# Nanobody variants against the ribonuclease P protein component

The target was the ribonuclease P protein component from Gammaproteobacteria.

Target sequence: MTSYTFTRELRLLTPAQFKSVFSNPIKASSAEITLLAIPNSEQHPRLGLTVAKRYVKRANQRNRIKRVIRDSFRLNQHNIPHLDIVVLVRNGVMEMENAELNKLIEKLWRKLSRRYNG

Starting nanobody, numbered sequentially rather than by an antibody scheme: QVQLQESGGGLVQPGGSLRLSCAASGFTSPIAWMSWVRQAPGEGREWVSSISENDGETFYAKSVKGRFTIARDNVKNTLYLLMDSLKSDDTAVYYCAKEYVVNYGLEVSWGQGTQVTVSS

All structures and binding outcomes here were computed, with no affinity measurements behind them.

## Phe59Gln

Replacing the binder's CDR2 residue Phe59 with glutamine put the variant behind in the prediction, so the starting design remained the template. The ring had rested against target Ser30 and Ala31, whereas the variant could not be placed reliably. A flexible polar amide was probably a poor substitute for that flat surface.

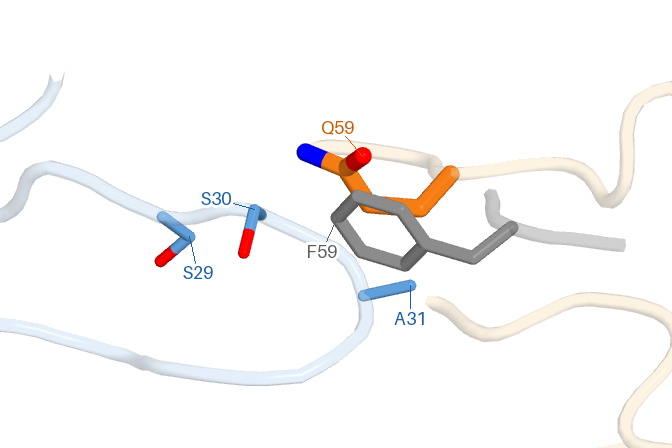
Phe59Gln is shown with the old side chain gray, the new one orange, and target Ser29, Ser30 and Ala31 blue. Throughout, dashed lines are the polar contacts of just the one model drawn; the discussion ignores those that don't recur across predictions.

## Val101Ala and Val102Ile

With Val101Ala and Val102Ile in CDR3, the variant came out ahead in the prediction and became the template. Ala101 still packed against target Phe22, which Ile102 now grazed, whereas Val102 had lacked a steady contact. Binder Tyr104 gained packing on target Thr14 and a backbone hydrogen bond to target Thr50. The loop may have settled more closely, though neither replacement could be credited alone.

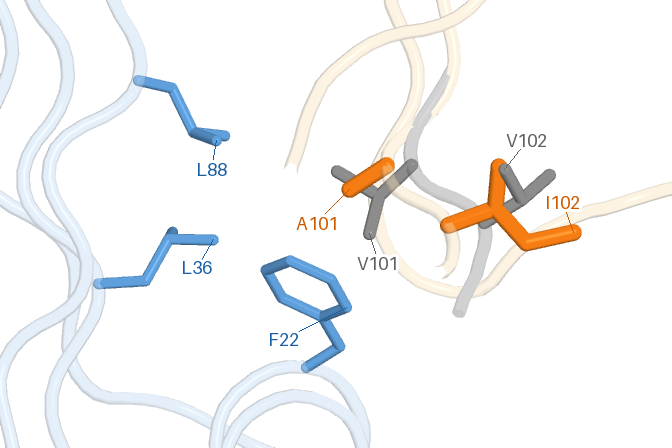
Val101Ala and Val102Ile are shown with target Phe22, Leu36 and Leu88.

## Ser35Ala and Glu107Asp

Ser35Ala in CDR1 and Glu107Asp in CDR3 together came out behind the template. Position 35 lost a faint contact with target Arg90, and position 107 lost its salt bridge to target Arg54, perhaps because aspartate has a shorter reach. Binder Ile31 gained packing on target Phe22, while binder Asn54 lost its hydrogen bond to target Lys27.

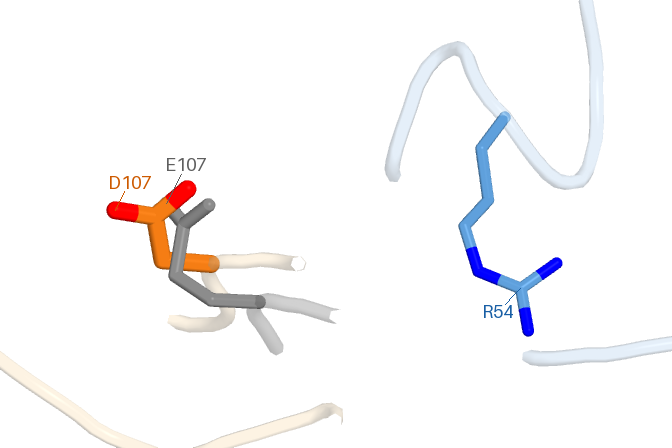
Glu107Asp is shown with target Arg54.

## Asn103Gly

The CDR3 replacement Asn103Gly came out ahead in the prediction and was carried forward. Both residues only brushed target Phe18 and Phe22, and the binder's framework Trp47 lost its packing on target Ala31, so the contacts did not explain the gain. Glycine's backbone freedom may have eased a turn in the loop.

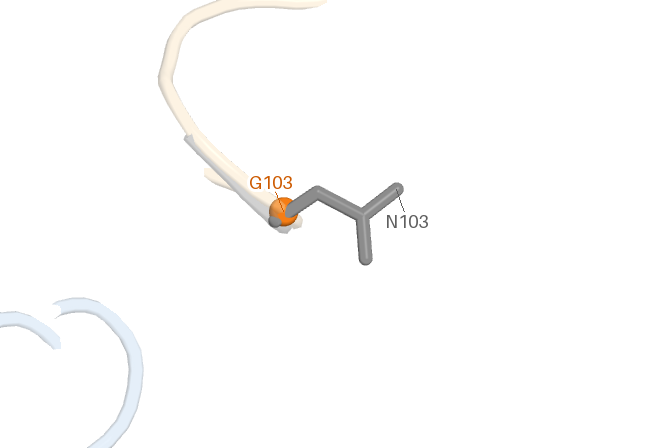
Asn103Gly is shown, with no target residue near enough to draw.

## Ala32Ser

Ala32Ser in CDR1 finished about level with the template and was not kept. Neither side chain engaged the target steadily, which may be why the added hydroxyl mattered little. Binder Ile31 picked up packing on target Phe22, and binder Asn54 lost its hydrogen bond to target Lys27.

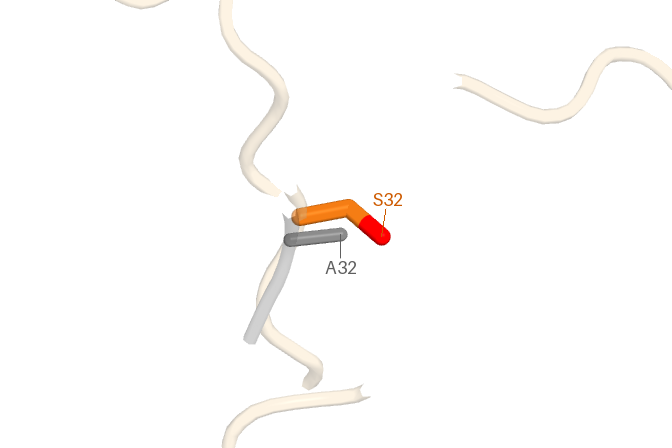
Ala32Ser is shown without target residues, none being close enough.

## Phe59Asn and Gly105Leu

The variant combining Phe59Asn in CDR2 with Gly105Leu in CDR3 fell far behind in the prediction and gave no dependable pose. Asparagine removed the ring that lay on target Ser30 and Ala31. Leucine may also have crowded the spot where Gly105 had skimmed target Phe22 and Leu88.

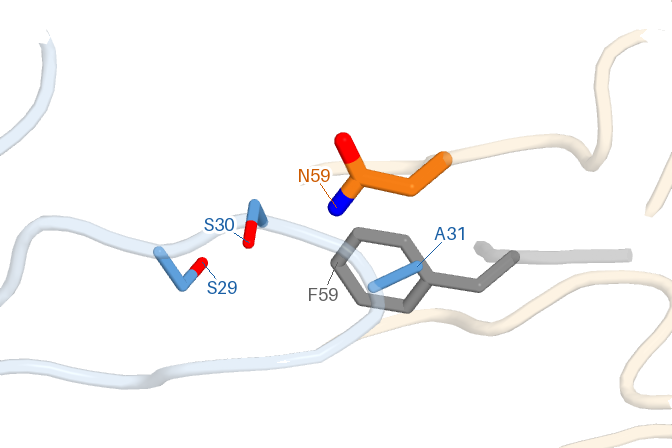
Phe59Asn is shown with target Ser29, Ser30 and Ala31.

## Thr58Ile and Ile102Val

Thr58Ile in CDR2 and Ile102Val, which restored the starting CDR3 residue, came out ahead in the prediction, and both entered the template. Position 58 had no steady target contact before or after, and position 102 still only grazed target Phe22. Binder Trp47 regained its packing on target Ala31, but the contacts did not reveal which replacement helped.

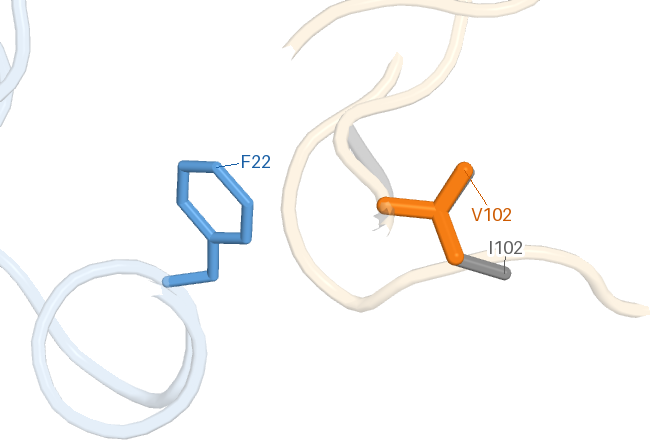
Ile102Val is shown with target Phe22.

## Ser35Tyr and Gly103Phe

Pairing Ser35Tyr in CDR1 with Gly103Phe in CDR3 left the variant far behind the template. Ser35 had lightly touched target Arg90, as Gly103 had target Phe18 and Phe22. The new complex was too uncertain to read, but either ring may have been too bulky for its position.

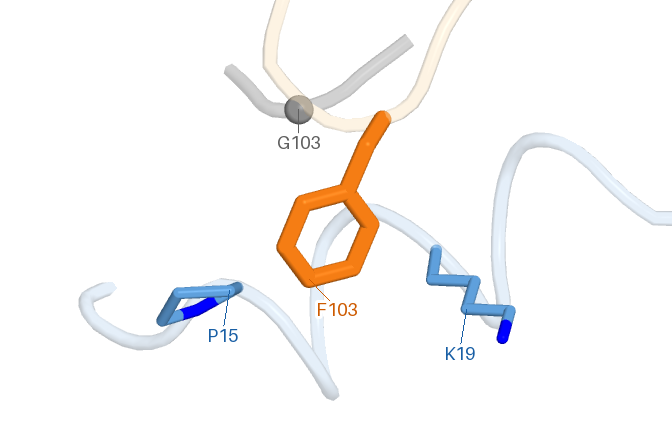
Gly103Phe is shown with target Pro15 and Lys19.

## Asp55Glu and Tyr104Met

Asp55Glu in CDR2 with Tyr104Met in CDR3 came out behind in the prediction. Glu55 kept the salt bridge to target Lys27 and added packing there, but binder Ser52 and Asn54 lost their hydrogen bonds to that lysine. Met104 preserved the packing on target Thr14, Pro15 and Phe18 and the backbone bond to target Thr50. Lacking tyrosine's hydroxyl, it lost the hydrogen bond to the backbone of target Leu13. Binder Val108 also slipped off target Tyr55. The lost hydrogen bonds around either replacement could have contributed.

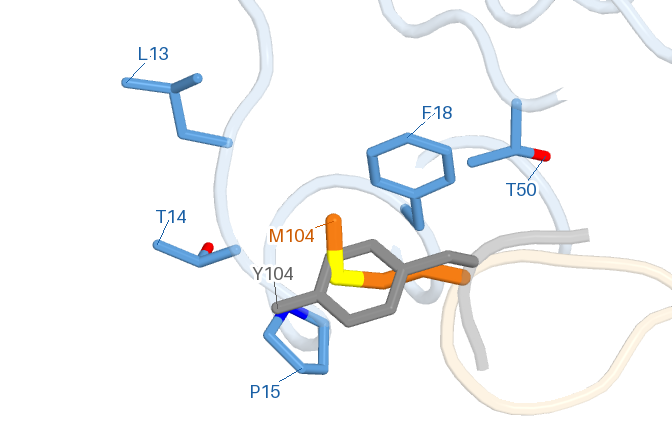
Tyr104Met is shown with target Leu13, Thr14, Pro15, Phe18 and Thr50.

## Phe59Leu and Glu107Arg

The prediction placed Phe59Leu in CDR2 with Glu107Arg in CDR3 far behind the template. Leu59 reached target Ala31 but no longer Ser30. Arg107 gave up the salt bridge to target Arg54 and put a like charge beside it, which was probably unfavorable. A new salt bridge from binder Glu57 to target Lys27 did not compensate.

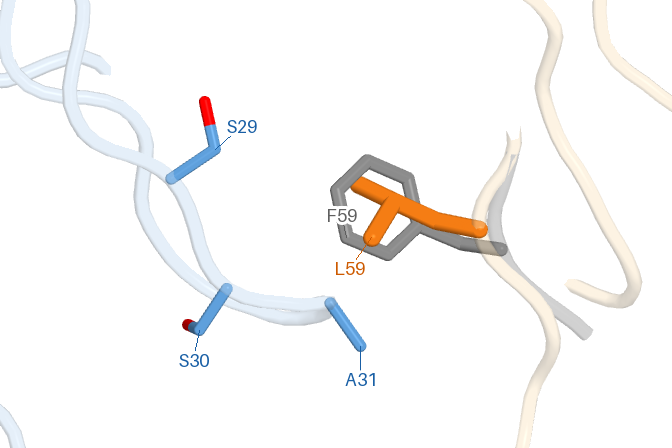
Phe59Leu is shown with target Ser29, Ser30 and Ala31.

## Val102Pro and Gly105Asp

The CDR3 replacements Val102Pro and Gly105Asp came out far behind, with no trustworthy modelled pose. Val102 had grazed target Phe22, and Gly105 had just reached target Phe22, Thr50 and Leu88. Proline may have distorted the loop, or aspartate may have forced bulk and charge into a tight, largely nonpolar space.

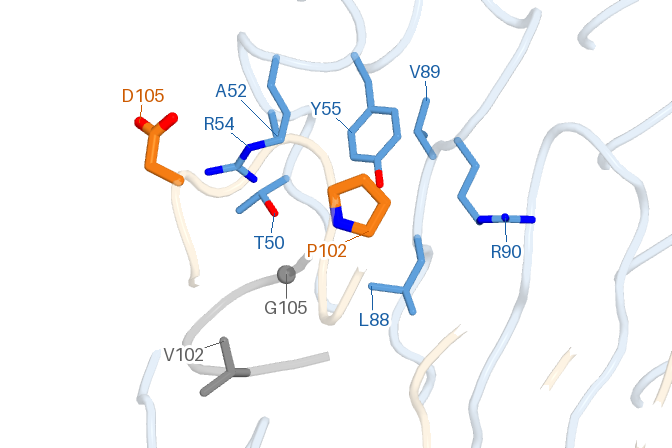
Val102Pro and Gly105Asp are laid onto the template's pose, with target Thr50, Ala52, Arg54, Tyr55, Leu88, Val89 and Arg90.

## Ser50Tyr

On its own, Ser50Tyr in CDR2 came out behind in the prediction. Serine's hydrogen bond to target Arg90 gave way to packing on target Ala31 and Arg90 and hydrogen bonds to the backbone of target Ser30 and Ala31. Binder Glu57 gained a salt bridge to target Lys27, but binder Ser52 and Asn54 lost their bonds to it, and binder Trp47 left target Asn91. The larger residue apparently made its contacts at its neighbors' expense.

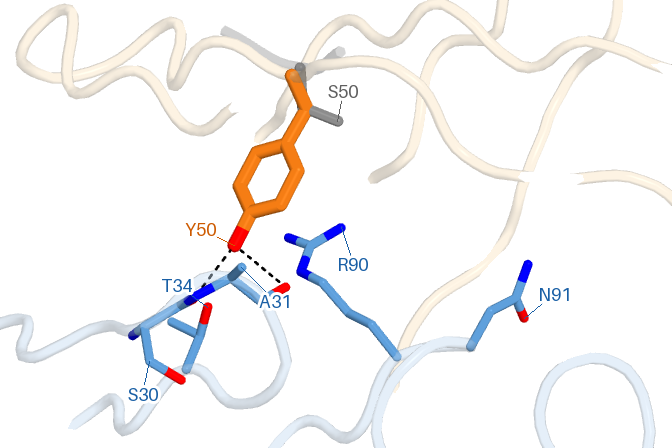
Ser50Tyr is shown with target Ser30, Ala31, Thr34, Arg90 and Asn91.

## Phe59Asn and Glu99Asn

Phe59Asn in CDR2 plus Glu99Asn in CDR3 ended far behind the template and could not be positioned with confidence. Glu99 had formed a salt bridge with target Arg90 and had both packed against and hydrogen-bonded to target Tyr55. Losing its charge and reach plausibly compounded the loss of the ring over target Ser30 and Ala31.

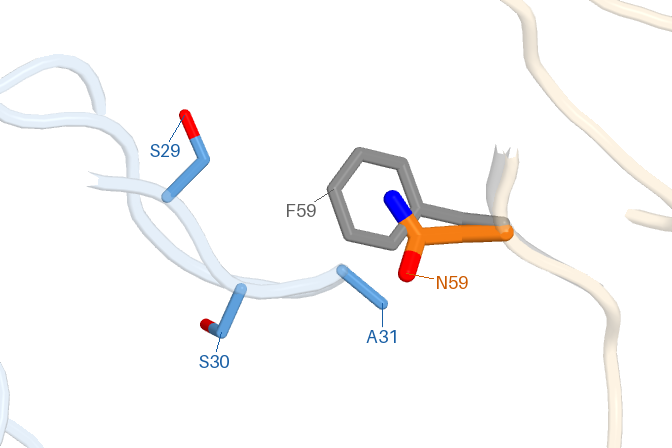
Phe59Asn is laid onto the template's pose, with target Ser29, Ser30 and Ala31.

## Glu99Val and Val102Leu

With Glu99Val and Val102Leu in CDR3, the variant came out far behind in the prediction, its pose unresolved. Valine could not supply glutamate's polar bonds to target Tyr55 and Arg90. That seemed the likelier cause, since Val102 had only brushed target Phe22, but the replacements were not separated.

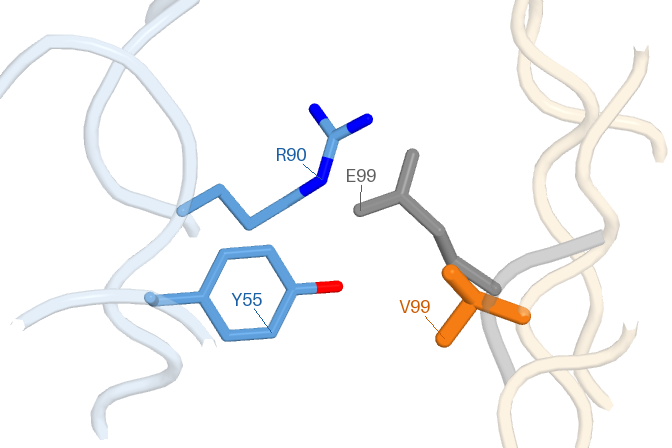
Glu99Val is laid onto the template's pose, with target Tyr55 and Arg90.

## Gly103Lys and Leu106Ile

The CDR3 pair Gly103Lys and Leu106Ile landed far behind the template, without a reliable pose. Leu106 had packed against target Tyr55, Leu88 and Arg90, with a backbone hydrogen bond to target Arg54. Isoleucine branches nearer the backbone and may have spoiled that fit. Alternatively, lysine may have cost the loop its flexibility beside target Phe18 and Phe22.

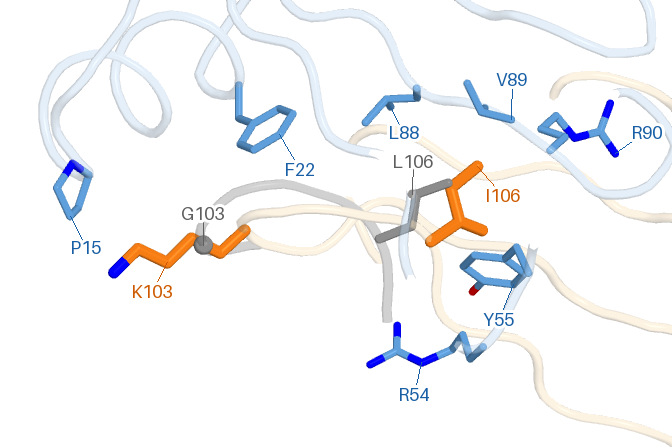
Leu106Ile and Gly103Lys are shown with target Pro15, Phe22, Arg54, Tyr55, Leu88, Val89 and Arg90.

## Phe59Ile and Val108Asp

Phe59Ile in CDR2 and Val108Asp in CDR3 came out far behind in the prediction, and their placement was uncertain. Isoleucine lacked the flat face that had covered target Ser30 and Ala31. Aspartate, despite a charge complementary to target Arg54, may not have replaced valine's packing on that residue and target Tyr55.

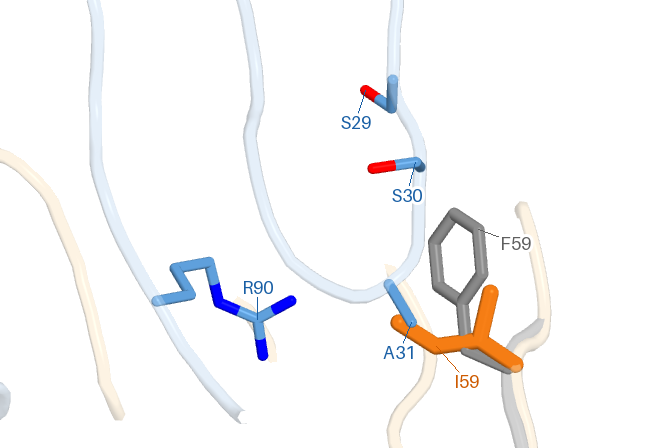
Phe59Ile is laid onto the template's pose, with target Ser29, Ser30, Ala31 and Arg90.

## Thr58Ile, Val101Ala and Asn103Gly together

The best design of the series carried these three replacements and came out far ahead of the start in the prediction, with a confidently modelled interface.

Final sequence: QVQLQESGGGLVQPGGSLRLSCAASGFTSPIAWMSWVRQAPGEGREWVSSISENDGEIFYAKSVKGRFTIARDNVKNTLYLLMDSLKSDDTAVYYCAKEYAVGYGLEVSWGQGTQVTVSS

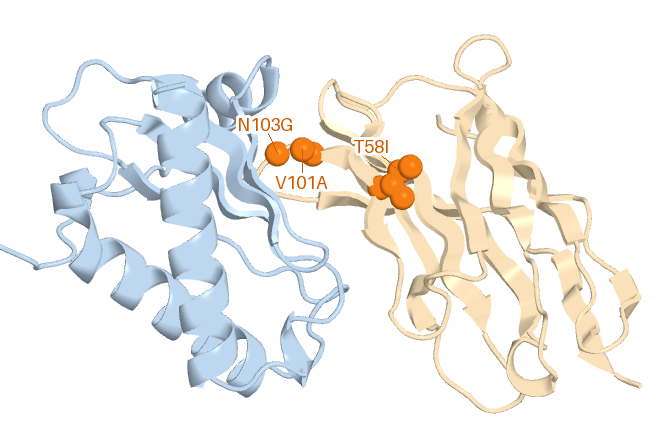
The whole final complex is shown with the target pale blue, the binder pale orange, and the side chains that differ from the start as orange spheres.

## What the predictions favored

The predictions favored acidic binder residues facing the target's basic ones: Asp55 at target Lys27, Glu99 at target Arg90 and Glu107 at target Arg54. Small polar binder residues supported these pairs, with Ser50 bonding to target Arg90, and Ser52 and Asn54 to target Lys27.

For packing, they favored an aromatic Phe59 over target Ser30 and Ala31, Tyr104 along target Leu13 to Phe18, and nonpolar Leu106 and Val108 around target Tyr55. Binder Ile31, Trp33 and Trp47 also carried the interface but were never varied. Near target Phe22, the preferred CDR3 had small residues: Ala101, Gly103 and Gly105.

Single replacements argued against glutamine at binder position 59 and a bulky ring at 50. Paired replacements, which gave less certain evidence, argued against aliphatic residues at 59, removing glutamate at 99 or 107, and large or charged side chains at 103 or 105.